The target is the S1 motif domain of polyribonucleotide nucleotidyltransferase from Bacillus cereus.

Target sequence: GEIYEGKVKRVEKFGAFVELFSGKDGLVHISELALERVGKVEDVVKIGDVITVKVIEIDKQGRVNLSRK

Starting minibinder, 89 residues: SRKMKIIELAKELLRKIEEARENKEVLDEVLNVYKEILKEVRKAGYPEFDYGILAEDLREVAKKSNQPYNDVLFFLKIFAKKMIKKLEQ

Modelled complex:
């Protein structure tokens, strides 16, 4: 549930990787980029964007699942 | 039912992902299950789970190095978990 303003580091077809703080990234899954259906990740975010994201889940390996909804 | 088959395939995907964490040779098996899931999703009429992402797109990213490989597995894990959660409710 924590909320961050994070910087988009990478854009892939399946989502955007967002830096939350130094050395820690999370993935915004394509299904979590907007309430409506997103066709292409690059249409809604680009590298360098600062976006508000919420932590949905952190898995056992410490990988962070994020939402922009 | 069509829902049941999709749920079983998503659970199989999760098992294959765990194997692939330790063995990159399993990647092709992971991607084959992903492709089968997409076929069943289209057949059953669940367009919300089809993001237009080809298995070949994922393979190309996964083959670049260790970090992109793990990123693809993480995407697929989230994909499978969302399907199971939505379809089992």
């Amino acid at each position: 549930g924590e909320i961050y303003e994070g910087k988009v580091k990478r854009v892939e077809k399946f989502g955007a990787f967002v830096e939350l703080f130094s050395g820690k990234d999370g993935l915004v899954h394509i299904s979590e980029l907007a309430l409506e259906r997103v066709g292409k990740v690059e249409d809604v975010v680009k590298i360098g964007d600062v976006i508000t994201v919420k932590v949905i889940e952190i898995d056992k390996q410490g990988r962070v699942n994020l939402s922009r909804k | 039912s069509r829902k049941m088959k999709i749920i079983e395939l998503a659970k199989e995907l999760l098992r294959k992902i765990e194997e692939a964490r330790e063995n990159k040779e399993v990647l092709d098996e992971v991607l084959n299950v992903y492709k089968e899931i997409l076929k069943e999703v289209r057949k059953a009429g669940y367009p919300e789970f089809d993001y237009g992402i080809l298995a070949e797109d994922l393979r190309e990213v996964a083959k670049k190095s260790n970090q992109p490989y793990n990123d693809v597995l993480f995407f697929l894990k989230i994909f499978a978990k969302k399907m199971i959660k939505k379809l089992e409710q």

All structures and binding effects described here are inferred by computation, not observed in experiments.

## Round 1: F74L

When F74L is introduced, the predicted complex is much weaker than with the starting design. In binder helix 4, Phe74 lies against Leu27, Arg63, Val64 and Asn65 on the target's strands. Leucine keeps Leu27 and Arg63 but no longer reaches Val64 or Asn65, suggesting that this surface needs the breadth of a ring as well as hydrophobicity. Phe74 stays.

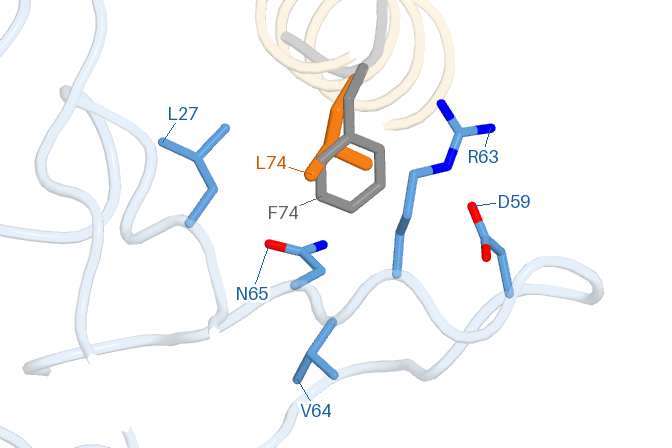
F74L, with the old side chain in gray, the new one in orange, and target Leu27, Arg63, Val64 and Asn65 in blue. Throughout, dashed lines are the polar contacts of just the one model drawn; the text follows the consensus of the predictions, so the two can differ.

## Round 2: F74D and K82Y

Adding F74D and K82Y to the binder should make binding much weaker. Both alter helix 4, removing the Phe74 ring and the lysine that hydrogen-bonds to target Ser31 and pairs with target Glu32. The variant cannot be placed reliably, so its contacts are unknown. Burying a charge and losing a salt bridge are both plausible costs, and neither mutation is kept.

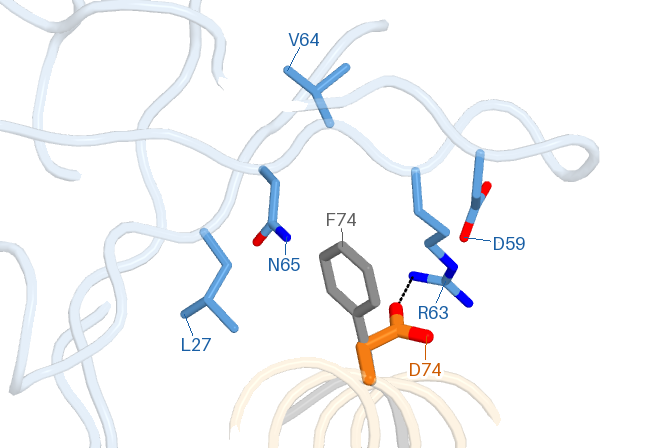
F74D beside target Leu27, Asp59, Arg63, Val64 and Asn65.

## Round 3: R21S and V72D

The R21S/V72D variant should bind less tightly than the starting design. Binder Arg21, in helix 1, rests against target Gln61, while Val72, in helix 4, meets target Phe14. Neither replacement holds a lasting contact. Serine may be too short, and aspartate is a poor partner for an aromatic face, but their effects cannot be separated. Both are dropped.

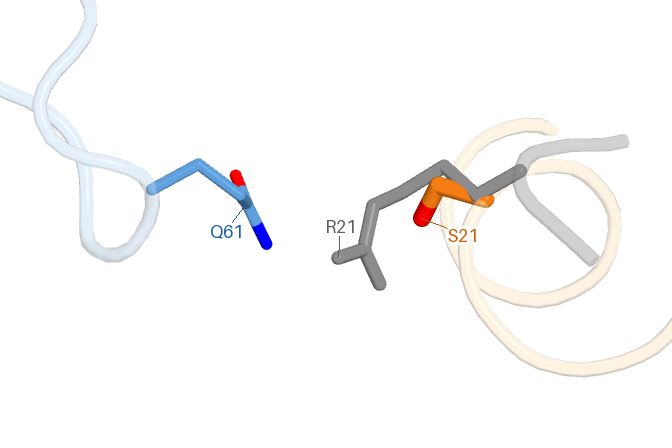
R21S shown with target Gln61.

## Round 4: K77Y

K77Y yields a binder predicted to grip about as firmly as the starting design. Lys77, in helix 4, forms a salt bridge with target Asp59 but also sits near the positive target Arg63. Tyrosine gives up both the attraction and the repulsion, and hydrogen-bonds to target Glu57. The exchange appears to balance out, and Lys77 stays.

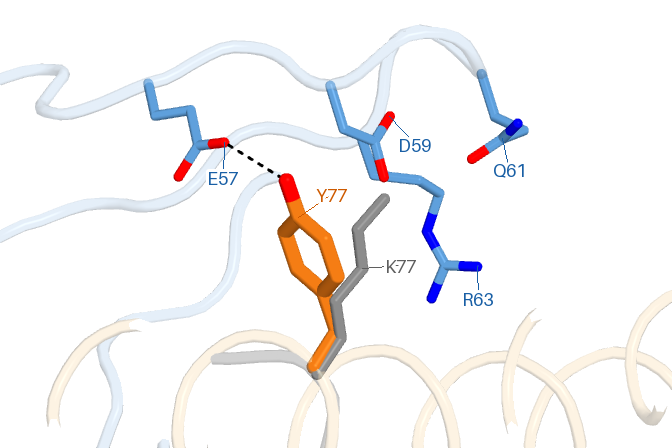
K77Y among target Glu57, Asp59, Gln61 and Arg63.

## Round 5: L58F and F75Y

With L58F and F75Y introduced, the modelled complex is weaker. Binder position 58, in helix 3, touches target Phe14 with either side chain. In helix 4, Tyr75 keeps the phenylalanine's contacts with target Phe14 and His29 and adds Leu27. However, binder Tyr51 leaves His29, and binder Lys82 loses its hydrogen bond to target Ser31. The extra bulk may shift the fit, though neither mutation can be singled out. Both are discarded.

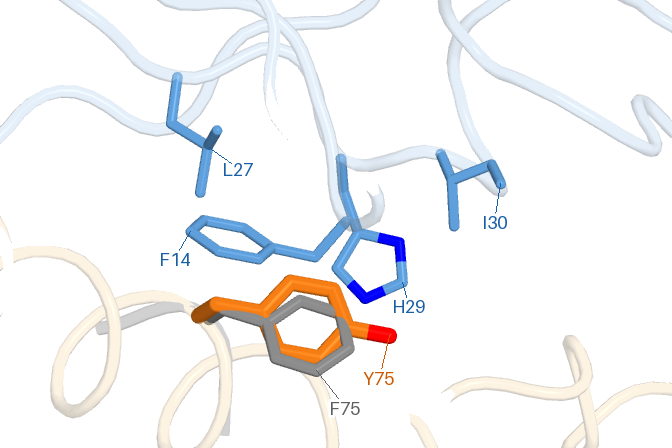
F75Y with target Phe14, Leu27, His29 and Ile30.

## Round 6: D71P

Adding D71P should weaken binding. Binder Asp71, early in helix 4, pairs with target Arg10 and lies against target Phe17. Proline retains the Phe17 contact but cannot form the salt bridge, and neighbouring Val72 loses target Phe14. The missing charge is a likely cost, and proline may also distort the helix. The starting design remains the best design so far.

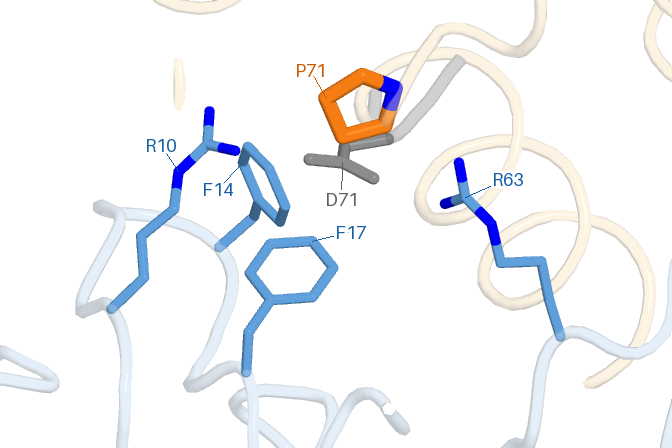
D71P near target Arg10, Phe14 and Phe17.

## Round 7: P68Y

The P68Y variant should bind more tightly than the best design so far. Pro68, near the start of binder helix 4, has no consistent partner, whereas tyrosine reaches target Arg10. An aromatic ring can lie favorably along an arginine, which may explain the gain. Binder Val61 also meets target Phe14, but it does so in several weaker variants too. P68Y is carried forward.

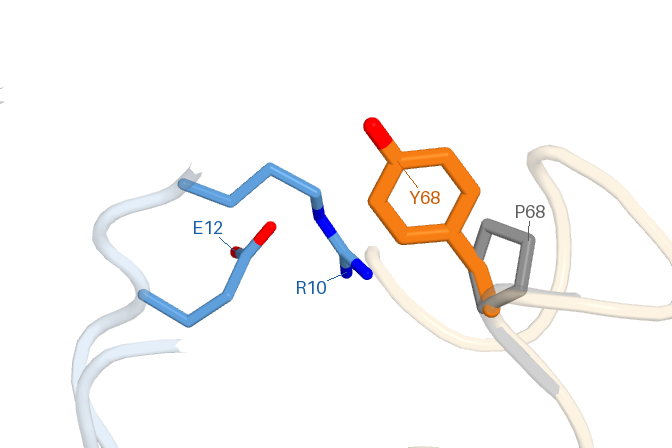
P68Y alongside target Arg10 and Glu12.

## Round 8: D57K and N70E

D57K and N70E yield a binder expected to grip much less firmly than the best design so far. Binder Asp57, in helix 3, forms a salt bridge with target Lys13; lysine stays in contact but puts positive against positive. Binder position 70, in helix 4, keeps its backbone hydrogen bond to target Arg63. The charge reversal is the more evident explanation, though it is not tested alone. Neither mutation is kept.

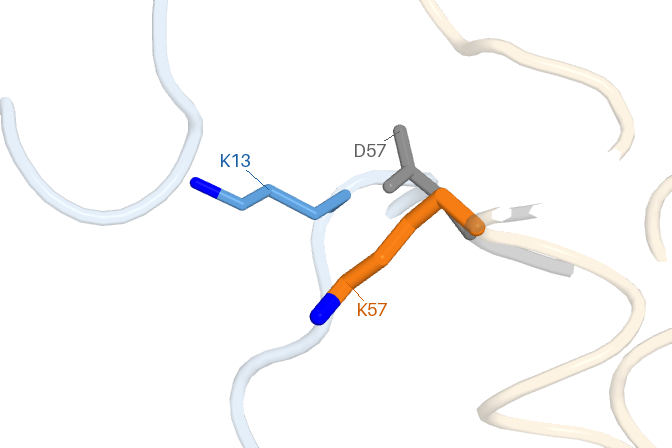
D57K next to target Lys13.

## Round 9: F75H

When F75H is introduced, the predicted complex is much tighter. Histidine preserves this helix 4 position's contacts with target Phe14 and His29 and adds a hydrogen bond to His29. A compact ring with polar nitrogens seems well suited to this partly aromatic, partly polar patch. The gain comes even though binder Tyr51 leaves His29 and binder Lys82 trades its hydrogen bond with target Ser31 for simple contact, so the similar losses in round 5 may not explain that result. F75H joins P68Y.

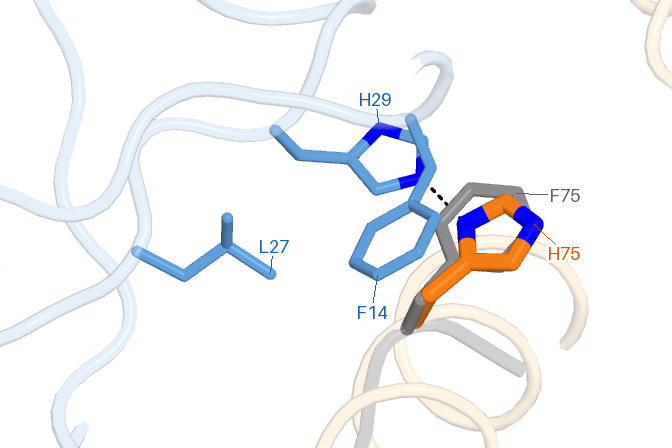
F75H with target Phe14, Leu27 and His29.

## Round 10: D57E and H75F

Adding D57E and H75F should make binding much weaker. The binder's new Glu57 maintains the salt bridge with target Lys13. Phe75 still touches target Phe14 and His29 but cannot supply the histidine's hydrogen bond. Given round 9, this reversal probably accounts for much of the loss, leaving the effect of D57E uncertain. The binder keeps Asp57 and His75.

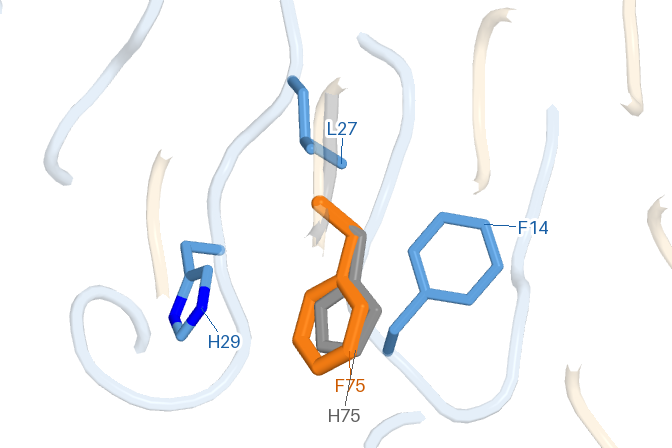
H75F facing target Phe14, Leu27 and His29.

## Round 11: Y51S and D71Q

The Y51S/D71Q variant should bind far less tightly than the best design so far. Tyr51, in a binder loop, covers target Ile30 and Ser31, while binder Asp71 engages target Arg10 and Phe17. The mutations remove a ring and a charge, and either loss could matter. No dependable bound arrangement emerges to show what the new side chains do. Both are dropped.

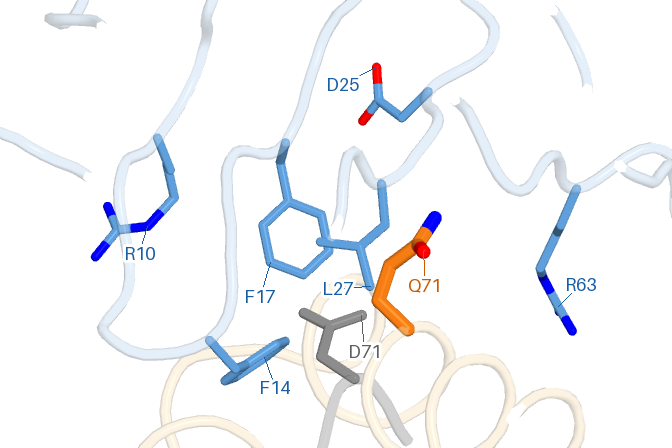
D71Q amid target Arg10, Phe14, Phe17 and Leu27.

## Round 12: V72L and F74Y

V72L and F74Y yield a binder predicted to hold the target less firmly. In helix 4, Leu72 only grazes target Phe14, despite being larger than the valine that sat against it. Tyr74 retains the phenylalanine's contacts and adds hydrogen bonds to the backbone of target Arg63 and Asn65. Poorer packing at 72, or the cost of stripping water from the hydroxyl, may outweigh those bonds. Neither mutation is retained.

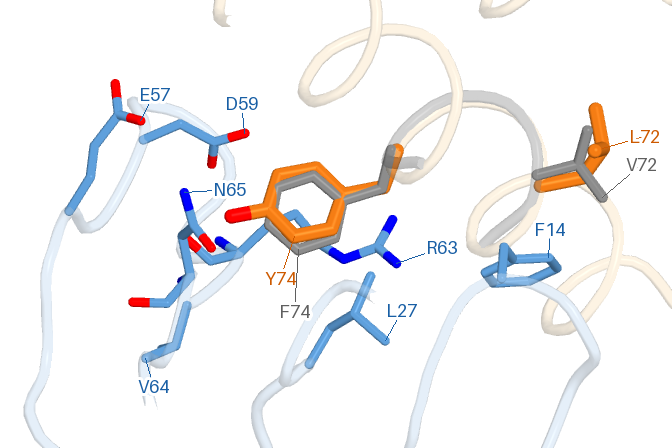
F74Y and V72L with target Phe14, Leu27, Arg63, Val64 and Asn65.

## Round 13: R21E and P47E

With R21E and P47E introduced, the computed complex is tighter. In helix 1, Glu21 touches and hydrogen-bonds to target Gln61 as arginine did, but turns a repulsion with target Arg63 into a salt bridge. In the binder loop, Glu47 only brushes target Arg37, losing the backbone hydrogen bond present with proline. The charge match at 21 is the likelier source of the gain, although it is not isolated. Both mutations are carried forward.

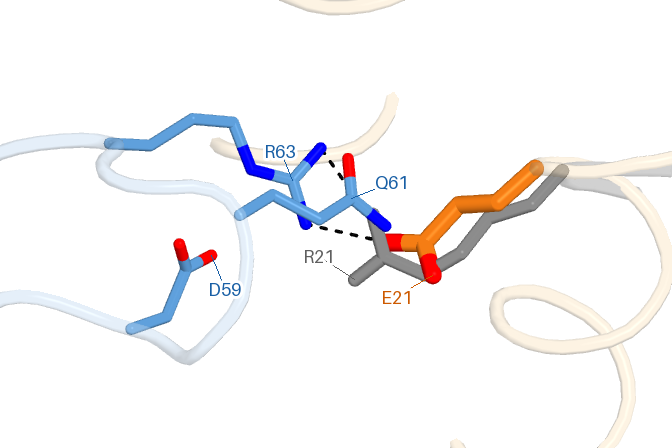
R21E near target Asp59, Gln61 and Arg63.

## Round 14: L73W

Adding L73W should weaken binding greatly. Either side chain at this helix 4 position only skims target Arg63, so direct contacts do not explain the drop. Elsewhere, binder Val72 loses target Phe14 and binder Glu21 approaches the negative target Asp59, although contacts with target Glu12 and Arg37 are gained. Tryptophan may disturb how the binder's helices sit together. Leu73 stays.

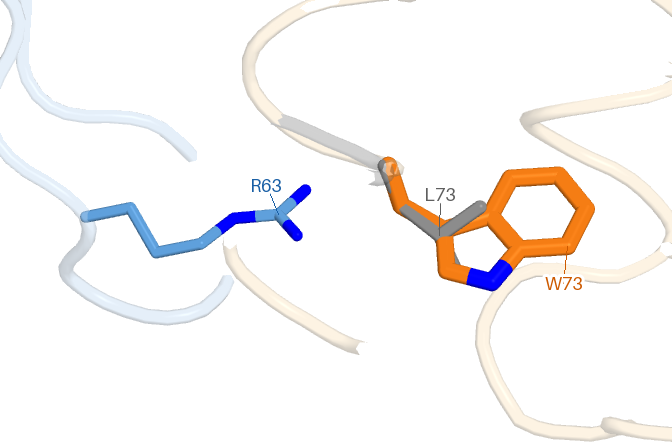
L73W shown with target Arg63.

## Round 15: Y51H

The Y51H variant should bind about as well as the best design so far. Histidine in this loop lies against target Ile30 and Ser31 just as tyrosine does, and binder Lys82 regains its hydrogen bond to Ser31. Either ring appears adequate here, and Tyr51 is kept.

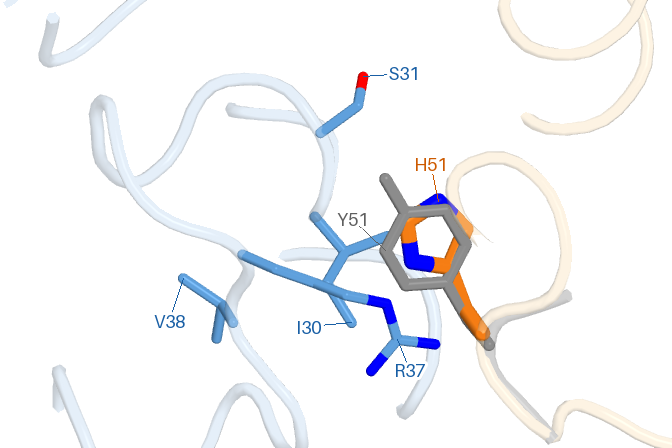
Y51H beside target Ile30, Ser31, Arg37 and Val38.

## Round 16: F74W

F74W yields a binder expected to grip less firmly. Tryptophan keeps the phenylalanine's partners on the target's strands and also reaches target Phe17. Meanwhile, binder Glu21 loses its hydrogen bond to target Gln61 and its salt bridge with target Arg63, and binder Leu58 leaves target Phe14. The larger ring seems to fit only at the expense of other interactions. Phe74 stays.

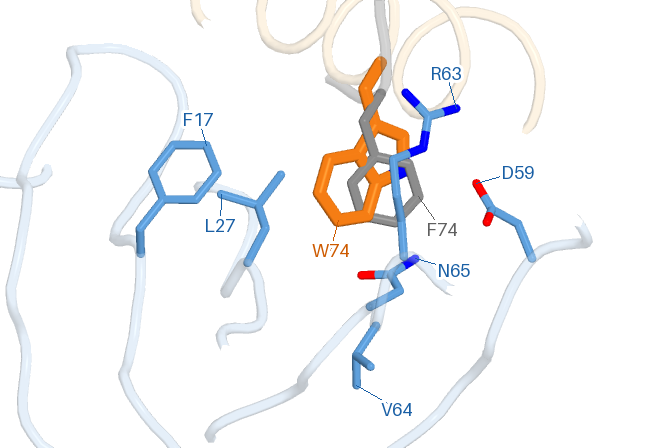
F74W among target Phe17, Leu27, Arg63, Val64 and Asn65.

## Round 17: Y68E

When Y68E is introduced, predicted binding is essentially unchanged. Glutamate in helix 4 gives up the tyrosine's contact with target Arg10 and sits near the like-charged target Glu12. Gains elsewhere may compensate: binder Glu48 makes a backbone hydrogen bond to target Arg37, and binder Asp71 meets target Phe14. The result also suggests that the benefit in round 7 may come partly from removing proline. Tyr68 is retained.

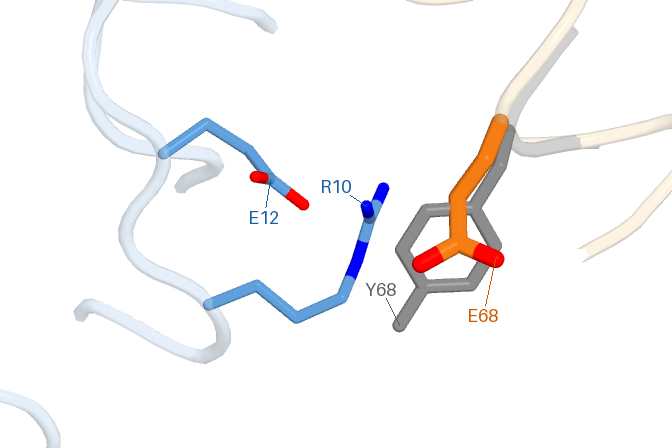
Y68E alongside target Arg10 and Glu12.

## The final design

The best design overall comes from round 13 and carries R21E, P47E, P68Y and F75H. It is predicted to bind much more tightly than the starting design, with a confidently modelled interface.

Final sequence: SRKMKIIELAKELLRKIEEAEENKEVLDEVLNVYKEILKEVRKAGYEEFDYGILAEDLREVAKKSNQYYNDVLFHLKIFAKKMIKKLEQ

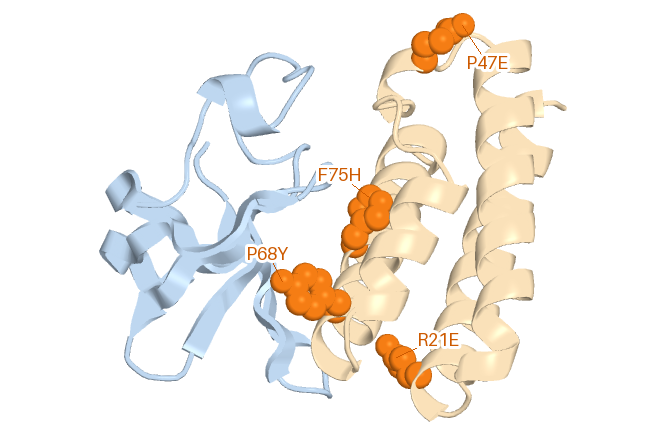
The whole final complex, with the target in pale blue, the binder in pale orange, and side chains that differ from the start as orange spheres.

## What this target wants

The predictions favor a binder that lays helix 4 across the target's strands with closely fitted rings. Phenylalanine is the best residue tried at binder position 74, against target Leu27, Arg63, Val64 and Asn65. Histidine is favored at 75, where it touches target Phe14 and hydrogen-bonds to target His29. Nonpolar binder residues Ile53, Leu58 and Val72 gather around Phe14, while Ile78 meets target His29 and Asn65.

Around this core, the predictions favor complementary charges. Binder Glu21, Asp57 and Asp71 pair with target Arg63, Lys13 and Arg10, respectively, and binder Lys77, Lys81 and Lys82 pair with target Asp59, Glu57 and Glu32. Some binder positions allow a choice: tyrosine or histidine at 51, tyrosine or glutamate at 68, and lysine or tyrosine at 77.

The predictions argue against leucine or tryptophan at 74, tryptophan at 73, and proline at 68 or 71. With less certainty, because the mutations come in pairs, they also disfavor a positive charge facing target Lys13 and aspartate or leucine in place of binder Val72. An added contact or hydrogen bond appears to help only when the surrounding interface can accommodate it.